Side-chain replacements in an antibody Fv against NspV

The target is NspV, a type II restriction enzyme from Nostoc sp. The site is a mostly helical surface, bordered by loops and a short stretch of strand, where hydrophobic side chains lie among charged and polar ones.

Target sequence, possibly one domain of the enzyme: TILTIEALRTEAAIFSAAESIHPEPLLYGVTDGKAVGTYIEQKFRLYLKEHYEFVQGNSASGIDFPGLLVDVKVTSIRQPQSSCPFKSARQKIFGLGYSLLIFVYDKIDNSTNRTATLNILHTIYVSAERTADFQMTRGIRNILANEGNKDDLIAFMSDRNLPVDEIEAGNVADEILRNPPMQGFLTISNALQWRLQYGRVIERAGQEDGILTVYRNNP

Starting Fv: VH: QVQLVESGGGVVQPGRSLRLSCTASGFTFSDYAMHWVRQAPAKGLEWVAVIWYDGSNKYYADSVKGRFTFSRDNSQDTLYLQLNSLRPEDTAVYYCARHPMYSGSKYGAFDIWGQGTMVTVSS VL: AIRMTQSPSSFSASTGDRVTITCRASQDISSYVAWYQQKSGKAPKFLIYAASTLQSGVPSRFSGSGSGTDFTLTINSLQSEDFATYYCQQYYSTPYTFGQGTRVEIT

Structure prediction before any mutation:
Amino acid sequence: TILTIEALRTEAAIFSAAESIHPEPLLYGVTDGKAVGTYIEQKFRLYLKEHYEFVQGNSASGIDFPGLLVDVKVTSIRQPQSSCPFKSARQKIFGLGYSLLIFVYDKIDNSTNRTATLNILHTIYVSAERTADFQMTRGIRNILANEGNKDDLIAFMSDRNLPVDEIEAGNVADEILRNPPMQGFLTISNALQWRLQYGRVIERAGQEDGILTVYRNNP
Amino acid sequence: QVQLVESGGGVVQPGRSLRLSCTASGFTFSDYAMHWVRQAPAKGLEWVAVIWYDGSNKYYADSVKGRFTFSRDNSQDTLYLQLNSLRPEDTAVYYCARHPMYSGSKYGAFDIWGQGTMVTVSS
Amino acid sequence: AIRMTQSPSSFSASTGDRVTITCRASQDISSYVAWYQQKSGKAPKFLIYAASTLQSGVPSRFSGSGSGTDFTLTINSLQSEDFATYYCQQYYSTPYTFGQGTRVEIT
């Protein structure tokens, strides 16, 4: 069966429920969040391969499901963040260029039984246009609502240290005026790579168009 | 065709070393955790070790901890088990086995086994 | 480590018989039990996982049951190819452990 975004979301919910209740003895004593995250991503990918056909991501594409333009992120509830490769400063305004499927876990080790449980507390689908930076898009949308012009947009981007030169800033400002961005809900920090913070999408899932609750663990 | 093939067994004296190999084919090797399980002659099965899909984490049975070292080379689809300080009680057929990595209907202990390689430790 | 105790250690039976093998865990392991069949000189063959779920290709005469500490493998109407040694295994925690085995022999 060819994998669709709808099927991906449905299967992610089923996977999340199953992973929240069974033991993971191979995770006992593992403290590296990157290792836990990669482990869950591998399990989910293998889970899907049993029934679905899809193009798998590689180093050239940089995302997990390039045929769907979806990337999977796995993060701890205790510090819900991850990184992704910098492609363009435009991503802070218009979005990453792909959607996110985010698994948010709380790993609990049981030393008596020498096993672990991954409690997936939230699974959230964020559509591509909602993956832009919250503060950047809020500021830009405010400028547009107050009838600001191209110079106002360029000044704002400079004031917020958007990594663009003057020519790029002008081009981006023109694009904003033609196609006003939607409000983004990530926090995206400038670094060697983008640092994506998910606190706001966790809080707002199910309350905003394009930020969908796929699964929630309600004890 | 999914297959695991062990090699490297033989007859050795106590205190000596051997290196066992397991070559995988027919599946994406780097997607799976892998195990070694052994069986002494006319005895039951004993779990020996597990290694994560990327080699980053390993667990060993107490009976071999400190003497055996598990590794993998995902570029060659091959597992290695270094058996050091061998004892007569290590005499067994050694199997490599595949671990399904997800929690659904395929989550099980060992869905694919190799044919085994015999290690005999005798003076 | 979790001990898995099988009974009986051996069992004589005829084709057509119903055979029951039990496995007891030293602690609650929920349903994280697998069963294997091993014929002489061969690698183990995966039969059942999650205590009761048959692996694809396993004949329906095999069934598993149990949860917690007590688990059962049942063979309804034993066939000639079913004479073998059977092992239970817990995969609830490391170290993984096997039962000592049950040999099903022809009468």

Every structure here is predicted, and every outcome is inferred from those models without measurement. Numbering runs sequentially along each chain and follows no antibody scheme. Antibody residues are marked heavy or light, and all others belong to the target. Each mutant is made from, and compared with, the best design so far, called the baseline.

At the start, heavy Trp52 and heavy Tyr53 in CDR-H2 cover the area around target Leu26, Tyr39 and Gln42. CDR-H3 reaches from His22 to Leu46, and heavy Asp31 forms a salt bridge with Lys49. The light chain rests on Pro23 and Pro25 and hydrogen-bonds to the stretch from Asn113 to Thr115.

The first mutant changes heavy serine 30 to aspartate and heavy methionine 101 to leucine, and it ranks slightly lower. In CDR-H1, heavy Asp30 gains a hydrogen bond from its backbone to Gln42. In CDR-H3, the methionine lies against Tyr39 and Leu46, while the shorter leucine only grazes them. Looser packing may contribute, but the two effects cannot be separated, and neither replacement is kept.

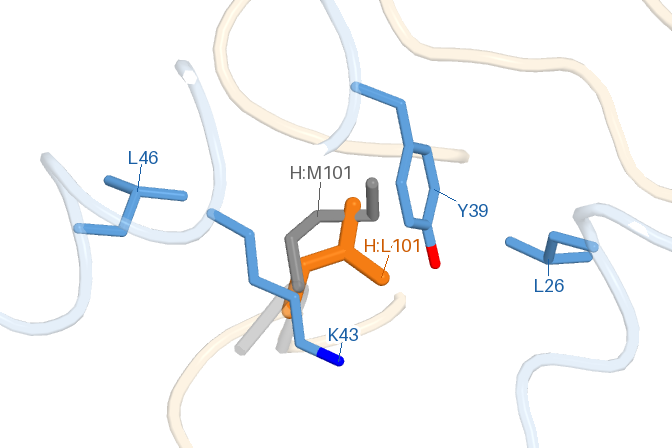
Heavy methionine 101 to leucine, with the old side chain in gray, the new in orange, and target Leu26, Tyr39, Lys43 and Leu46 in blue. Each close-up shows one of several predicted models, with close polar atoms joined by dashes; the description keeps to bonds found in a majority of the models.

Pairing heavy methionine 101 to leucine with heavy tyrosine 102 to phenylalanine leaves predicted affinity about level. The leucine holds Leu46 but gives up Tyr39. The neighbouring ring, now without its hydroxyl, keeps Leu46 and exchanges Lys43 for Glu50. The starting design remains the baseline.

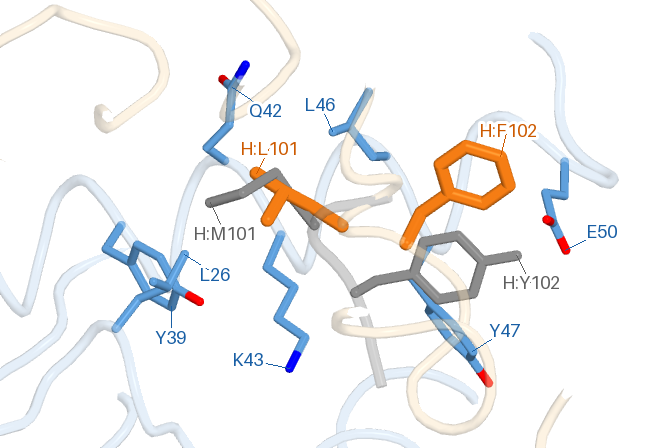
Heavy methionine 101 to leucine and tyrosine 102 to phenylalanine, near target Tyr39, Lys43, Leu46 and Glu50.

Heavy methionine 101 to leucine together with heavy tyrosine 107 to tryptophan gives a predicted gain. The leucine again meets Leu46. Further along CDR-H3, the tyrosine touches only His22, whereas the larger indole spans His22 and Pro23. Histidine and proline rings both make good partners for an aromatic face, so broader coverage is a plausible reason, though the result belongs to the pair. Both replacements enter the baseline.

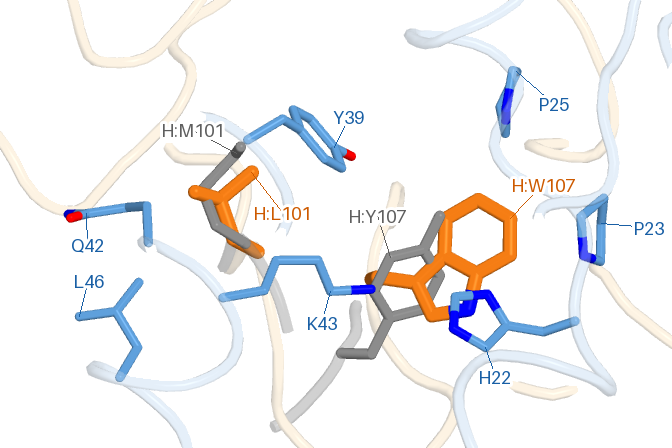
Heavy methionine 101 to leucine and tyrosine 107 to tryptophan, with target His22, Pro23 and Leu46.

Changing heavy leucine 101 to isoleucine and heavy tryptophan 107 to tyrosine brings a large predicted loss. Isoleucine, which branches closer to the backbone, only brushes Leu46, and the tyrosine lets go of Pro23. Heavy Tyr53 also loses a hydrogen bond to the Tyr39 backbone, and light Tyr32 loses its packing against His22, suggesting that the disturbance spreads beyond CDR-H3.

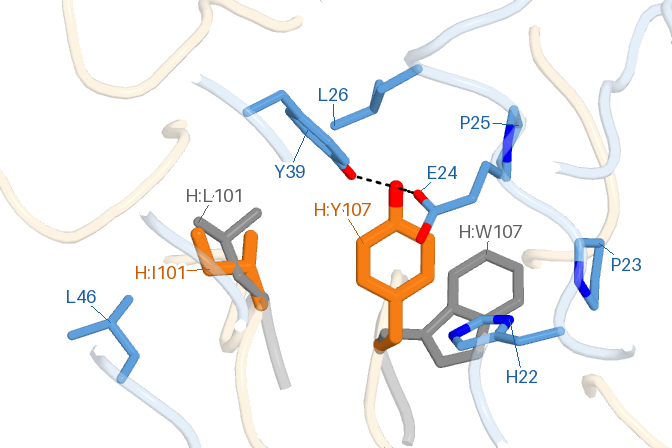
Heavy leucine 101 to isoleucine and tryptophan 107 to tyrosine, with target His22, Pro23, Tyr39 and Leu46.

The next mutant combines heavy alanine 33 to tyrosine, heavy leucine 101 to valine and heavy tryptophan 107 to tyrosine, and ranks about even with the baseline. Heavy Tyr107 finds no lasting contact. However, heavy Tyr33 in CDR-H1 settles against Leu26, which alanine hardly reaches, and the valine meets Gln42 and Leu46. New packing may offset the missing indole. The baseline is unchanged.

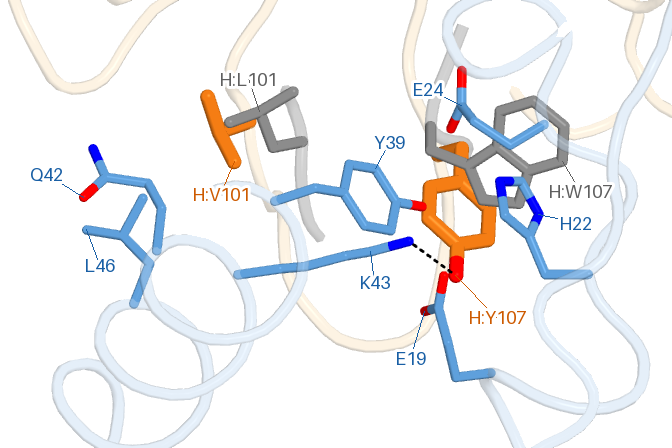
Heavy leucine 101 to valine and tryptophan 107 to tyrosine, with target His22, Gln42 and Leu46.

On its own, heavy tryptophan 107 to phenylalanine is expected to reduce affinity slightly. The smaller ring keeps His22 but not Pro23, and light Tyr32 again slips from His22. Because nothing else is replaced, this comparison isolates a modest advantage for tryptophan, probably from its larger surface.

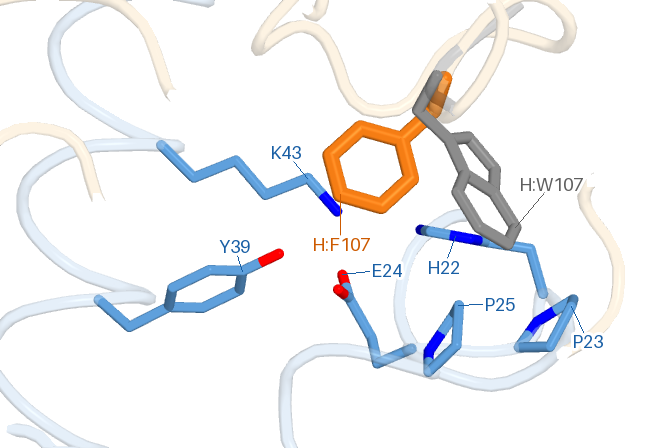
Heavy tryptophan 107 to phenylalanine, beside target His22 and Pro23.

Heavy alanine 33 to tryptophan with heavy tryptophan 107 to tyrosine probably ranks lower. Heavy Trp33 reaches Leu26, Tyr39 and Gln42, while heavy Tyr107 leaves Pro23 but adds Leu26, Lys43 and a hydrogen bond to Tyr39. Meanwhile heavy Trp52 loses Leu26, and heavy Tyr53 loses its hydrogen bonds to the backbone of Thr38 and Tyr39. The new contacts may come at the expense of CDR-H2, which is why a replacement's neighbours always deserve a look.

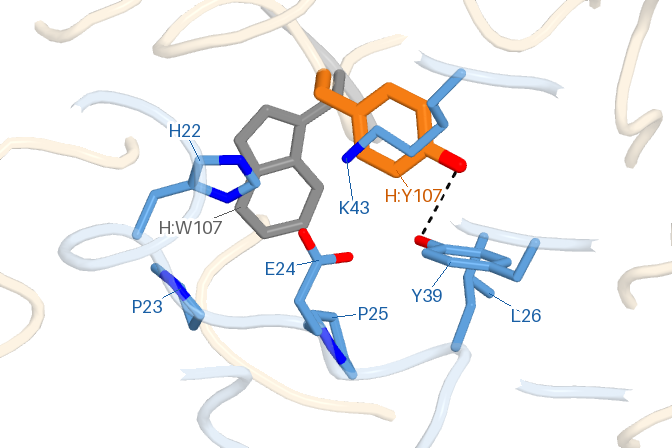
Heavy tryptophan 107 to tyrosine, among target His22, Leu26, Tyr39 and Lys43.

For heavy asparagine 57 to isoleucine plus heavy tryptophan 107 to tyrosine, the prediction is a probable loss. In CDR-H2, the isoleucine finds a hydrophobic partner in Val30, where asparagine has no steady contact. The tyrosine keeps His22 and trades Pro23 for Lys43, and heavy Tyr102 shifts from Tyr47 to Leu46. The Val30 contact seems not to make up for the changes in CDR-H3, and the baseline stands.

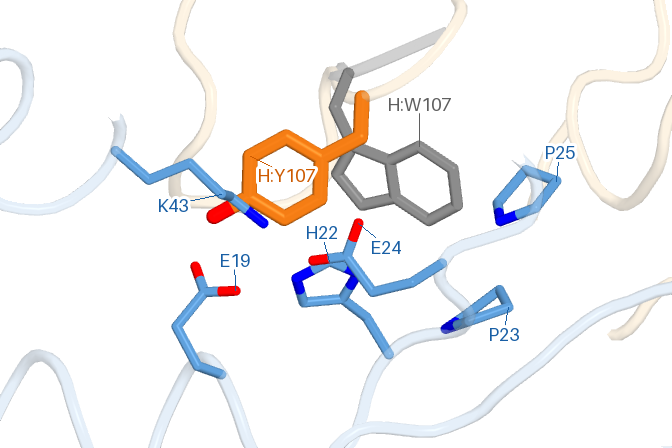
Heavy tryptophan 107 to tyrosine, with target Glu19, His22, Pro23 and Lys43.

Replacing heavy alanine 33 with phenylalanine, along with light serine 30 to arginine, is expected to enhance affinity. The phenyl ring fills space against Leu26 and Tyr39 that a methyl group cannot. In CDR-L1, the long arginine hydrogen-bonds to the Ile21 backbone, where serine makes no stable contact. Heavy Trp107 also gains packing and a hydrogen bond with Tyr39, although heavy Trp52 loses Leu26 and heavy Tyr53 loses its bond to Thr38. Either replacement could be responsible, and both are carried forward.

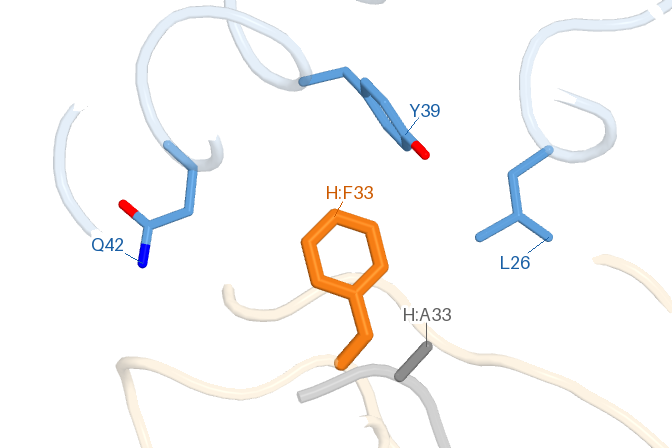
Heavy alanine 33 to phenylalanine, with target Leu26, Tyr39 and Gln42.

A mutant with heavy tyrosine 102 to arginine and heavy serine 103 to methionine ranks lower. In the current baseline, this CDR-H3 tyrosine lies against Phe15, Lys43 and Tyr47. Arginine exchanges those contacts for a salt bridge with Glu50, and methionine extends to Phe15, Ala18 and Tyr47, beyond the serine's reach. These look favorable, so the cost may lie elsewhere: heavy Trp107 loses Leu46, and light Tyr32 loses a hydrogen bond to His22.

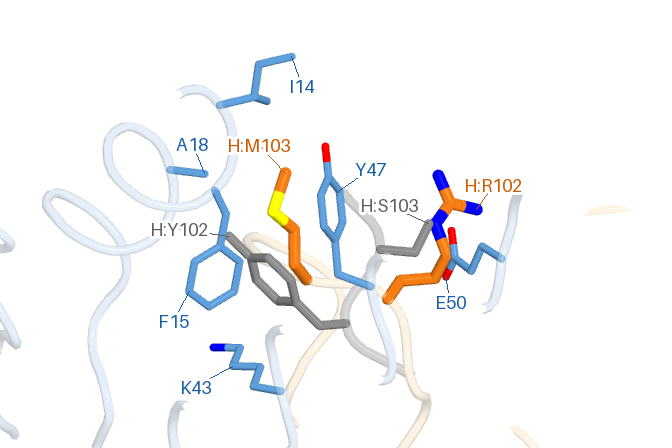
Heavy tyrosine 102 to arginine and serine 103 to methionine, with the old binder laid onto the new pose near target Phe15, Ala18, Tyr47 and Glu50.

Together, heavy asparagine 57 to isoleucine, heavy tryptophan 107 to tyrosine and light tyrosine 96 to phenylalanine produce a slight predicted loss. The isoleucine again finds Val30, and light Phe96 in CDR-L3 adds Pro25 to the existing Leu26 contact. Heavy Tyr107 touches only His22, whereas the tryptophan by now sits against Tyr39, Lys43 and Leu46 and hydrogen-bonds to Tyr39. Giving up that seat plausibly outweighs the additions.

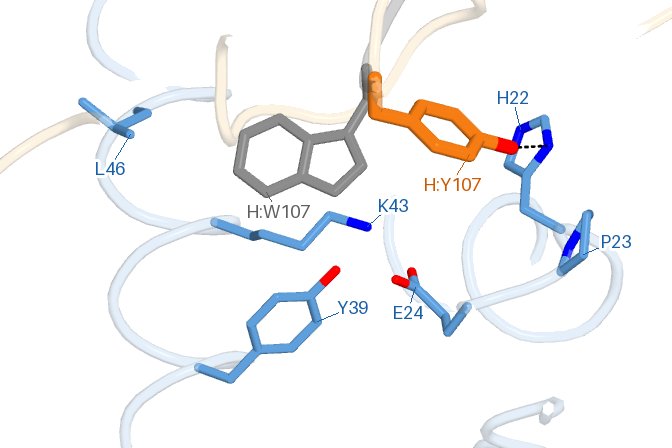
Heavy tryptophan 107 to tyrosine, with target His22, Tyr39, Lys43 and Leu46.

With heavy asparagine 57 to isoleucine, heavy tyrosine 102 to arginine and heavy serine 103 to leucine, predicted affinity is essentially unchanged. The Val30 contact and the Glu50 salt bridge reappear, and the leucine nestles among Phe15, Ala18, Glu19 and Tyr47. Against this, heavy Asp31 loses its salt bridge to Lys49 and heavy Trp107 its hydrogen bond to Tyr39. Gains and losses appear to cancel, and none of these replacements is kept.

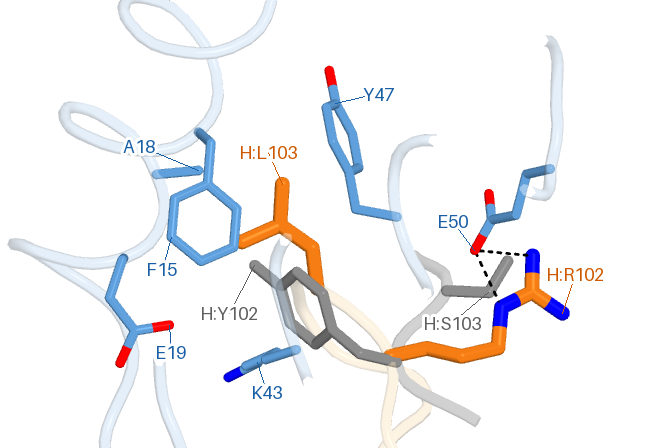
Heavy tyrosine 102 to arginine and serine 103 to leucine, with the old binder laid onto the new pose near target Phe15, Glu19, Tyr47 and Glu50.

Heavy tyrosine 59 to valine, alone, ranks slightly higher and joins the baseline. This CDR-H2 tyrosine only skims Leu26 and Val30, and the valine only skims Leu26, so local contacts do not explain the result. Light Thr94 does gain packing against Tyr28 and Arg114, so removing the ring may let CDR-L3 settle closer.

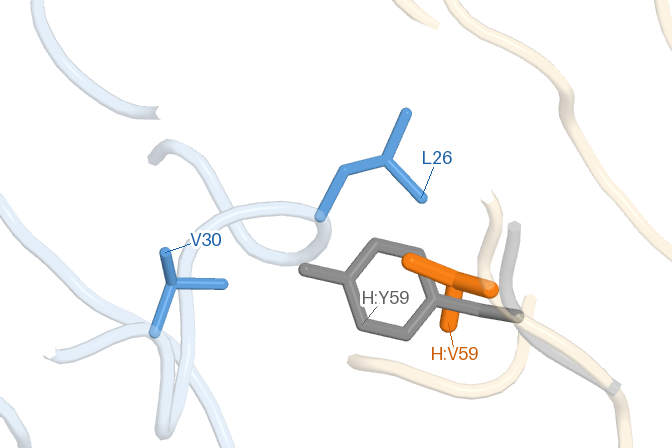
Heavy tyrosine 59 to valine, near target Leu26 and Val30.

Heavy phenylalanine 33 to isoleucine combined with heavy tryptophan 52 to tyrosine is expected to reduce affinity sharply. Both smaller side chains retain Tyr39 and pick up Leu26, the tyrosine with a hydrogen bond to its backbone. Yet heavy Ile33 lacks the phenylalanine's current contact with Gln42, heavy Tyr52 lacks the tryptophan's with Leu27 and Thr38, and heavy Tyr53 also leaves Thr38. The larger pair probably fits this surface better, though their shares cannot be told apart.

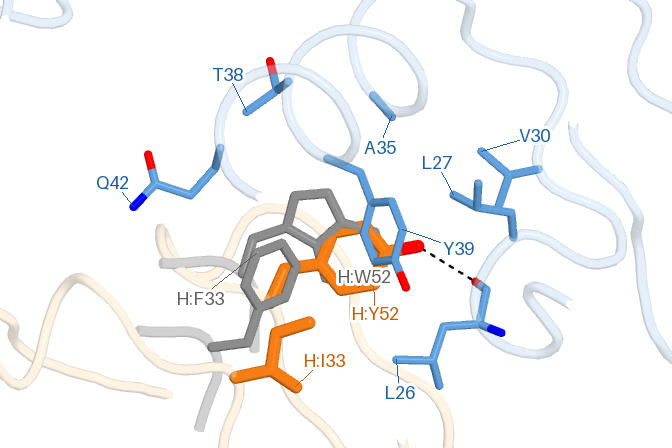
Heavy phenylalanine 33 to isoleucine and tryptophan 52 to tyrosine, with target Leu26, Leu27, Thr38, Tyr39 and Gln42.

Changing heavy serine 103 to methionine and heavy serine 105 to proline yields a predicted loss. Both serines make little contact, whereas the methionine reaches Phe15, Ala18 and Tyr47 and the proline rests on His22. However, heavy Tyr102 loses Glu50, heavy Trp107 loses Leu46, and heavy Trp52 moves from Leu27 to Leu26. Added bulk or proline's restricted backbone may reshape CDR-H3 unfavorably, and the baseline keeps its serines.

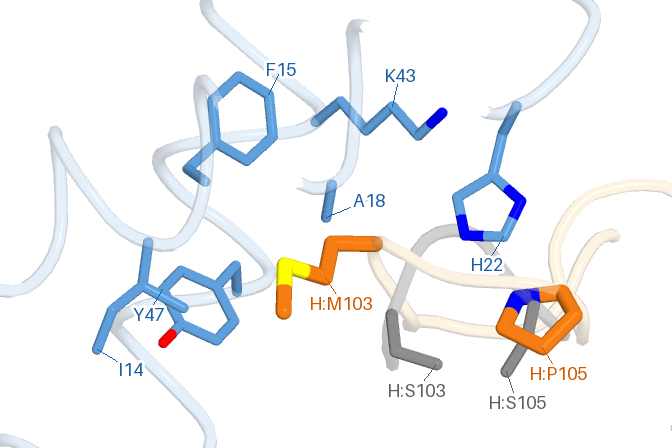
Heavy serine 103 to methionine and serine 105 to proline, with target Phe15, Ala18, His22 and Tyr47.

The best design overall carries heavy alanine 33 to phenylalanine, heavy tyrosine 59 to valine, heavy methionine 101 to leucine, heavy tyrosine 107 to tryptophan and light serine 30 to arginine. It ranks far higher than the start, and its interface is predicted with confidence.

Final Fv: VH: QVQLVESGGGVVQPGRSLRLSCTASGFTFSDYFMHWVRQAPAKGLEWVAVIWYDGSNKVYADSVKGRFTFSRDNSQDTLYLQLNSLRPEDTAVYYCARHPLYSGSKWGAFDIWGQGTMVTVSS VL: AIRMTQSPSSFSASTGDRVTITCRASQDIRSYVAWYQQKSGKAPKFLIYAASTLQSGVPSRFSGSGSGTDFTLTINSLQSEDFATYYCQQYYSTPYTFGQGTRVEIT

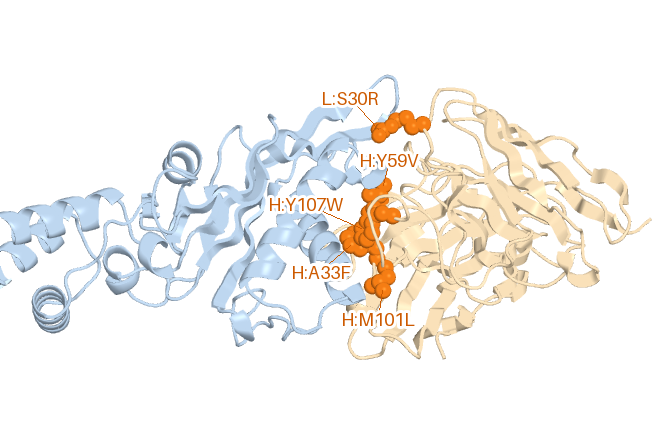
The whole final complex, with the target in pale blue, the binder in pale orange and the side chains that differ from the start as orange spheres.

Against this target, the predictions favor an aromatic cluster around Thr38, Tyr39 and Gln42, built from heavy Phe33, heavy Trp52 and heavy Tyr53. They also favor tryptophan at heavy 107, which offers both a broad face and a hydrogen bond to Tyr39. Target Leu46 suits an aliphatic partner such as heavy Leu101, with acidic heavy Asp31 pairing with Lys49 nearby, and valine is slightly preferred to tyrosine at heavy 59. On the other side, light Arg30 reaches the Ile21 backbone, light tyrosines 32, 92 and 96 cover His22, Pro23 and Leu26, and CDR-L3 hydrogen-bonds along Asn113 to Thr115, although most of these light-chain positions are never varied.

The predictions disfavor shrinking heavy 33 and 52 together, and pairing isoleucine at heavy 101 with tyrosine at heavy 107. No mutant that shrinks heavy Trp107 or enlarges heavy Ser103 ranks higher, despite the new contacts many of them make. An added contact is best judged together with what its neighbours give up.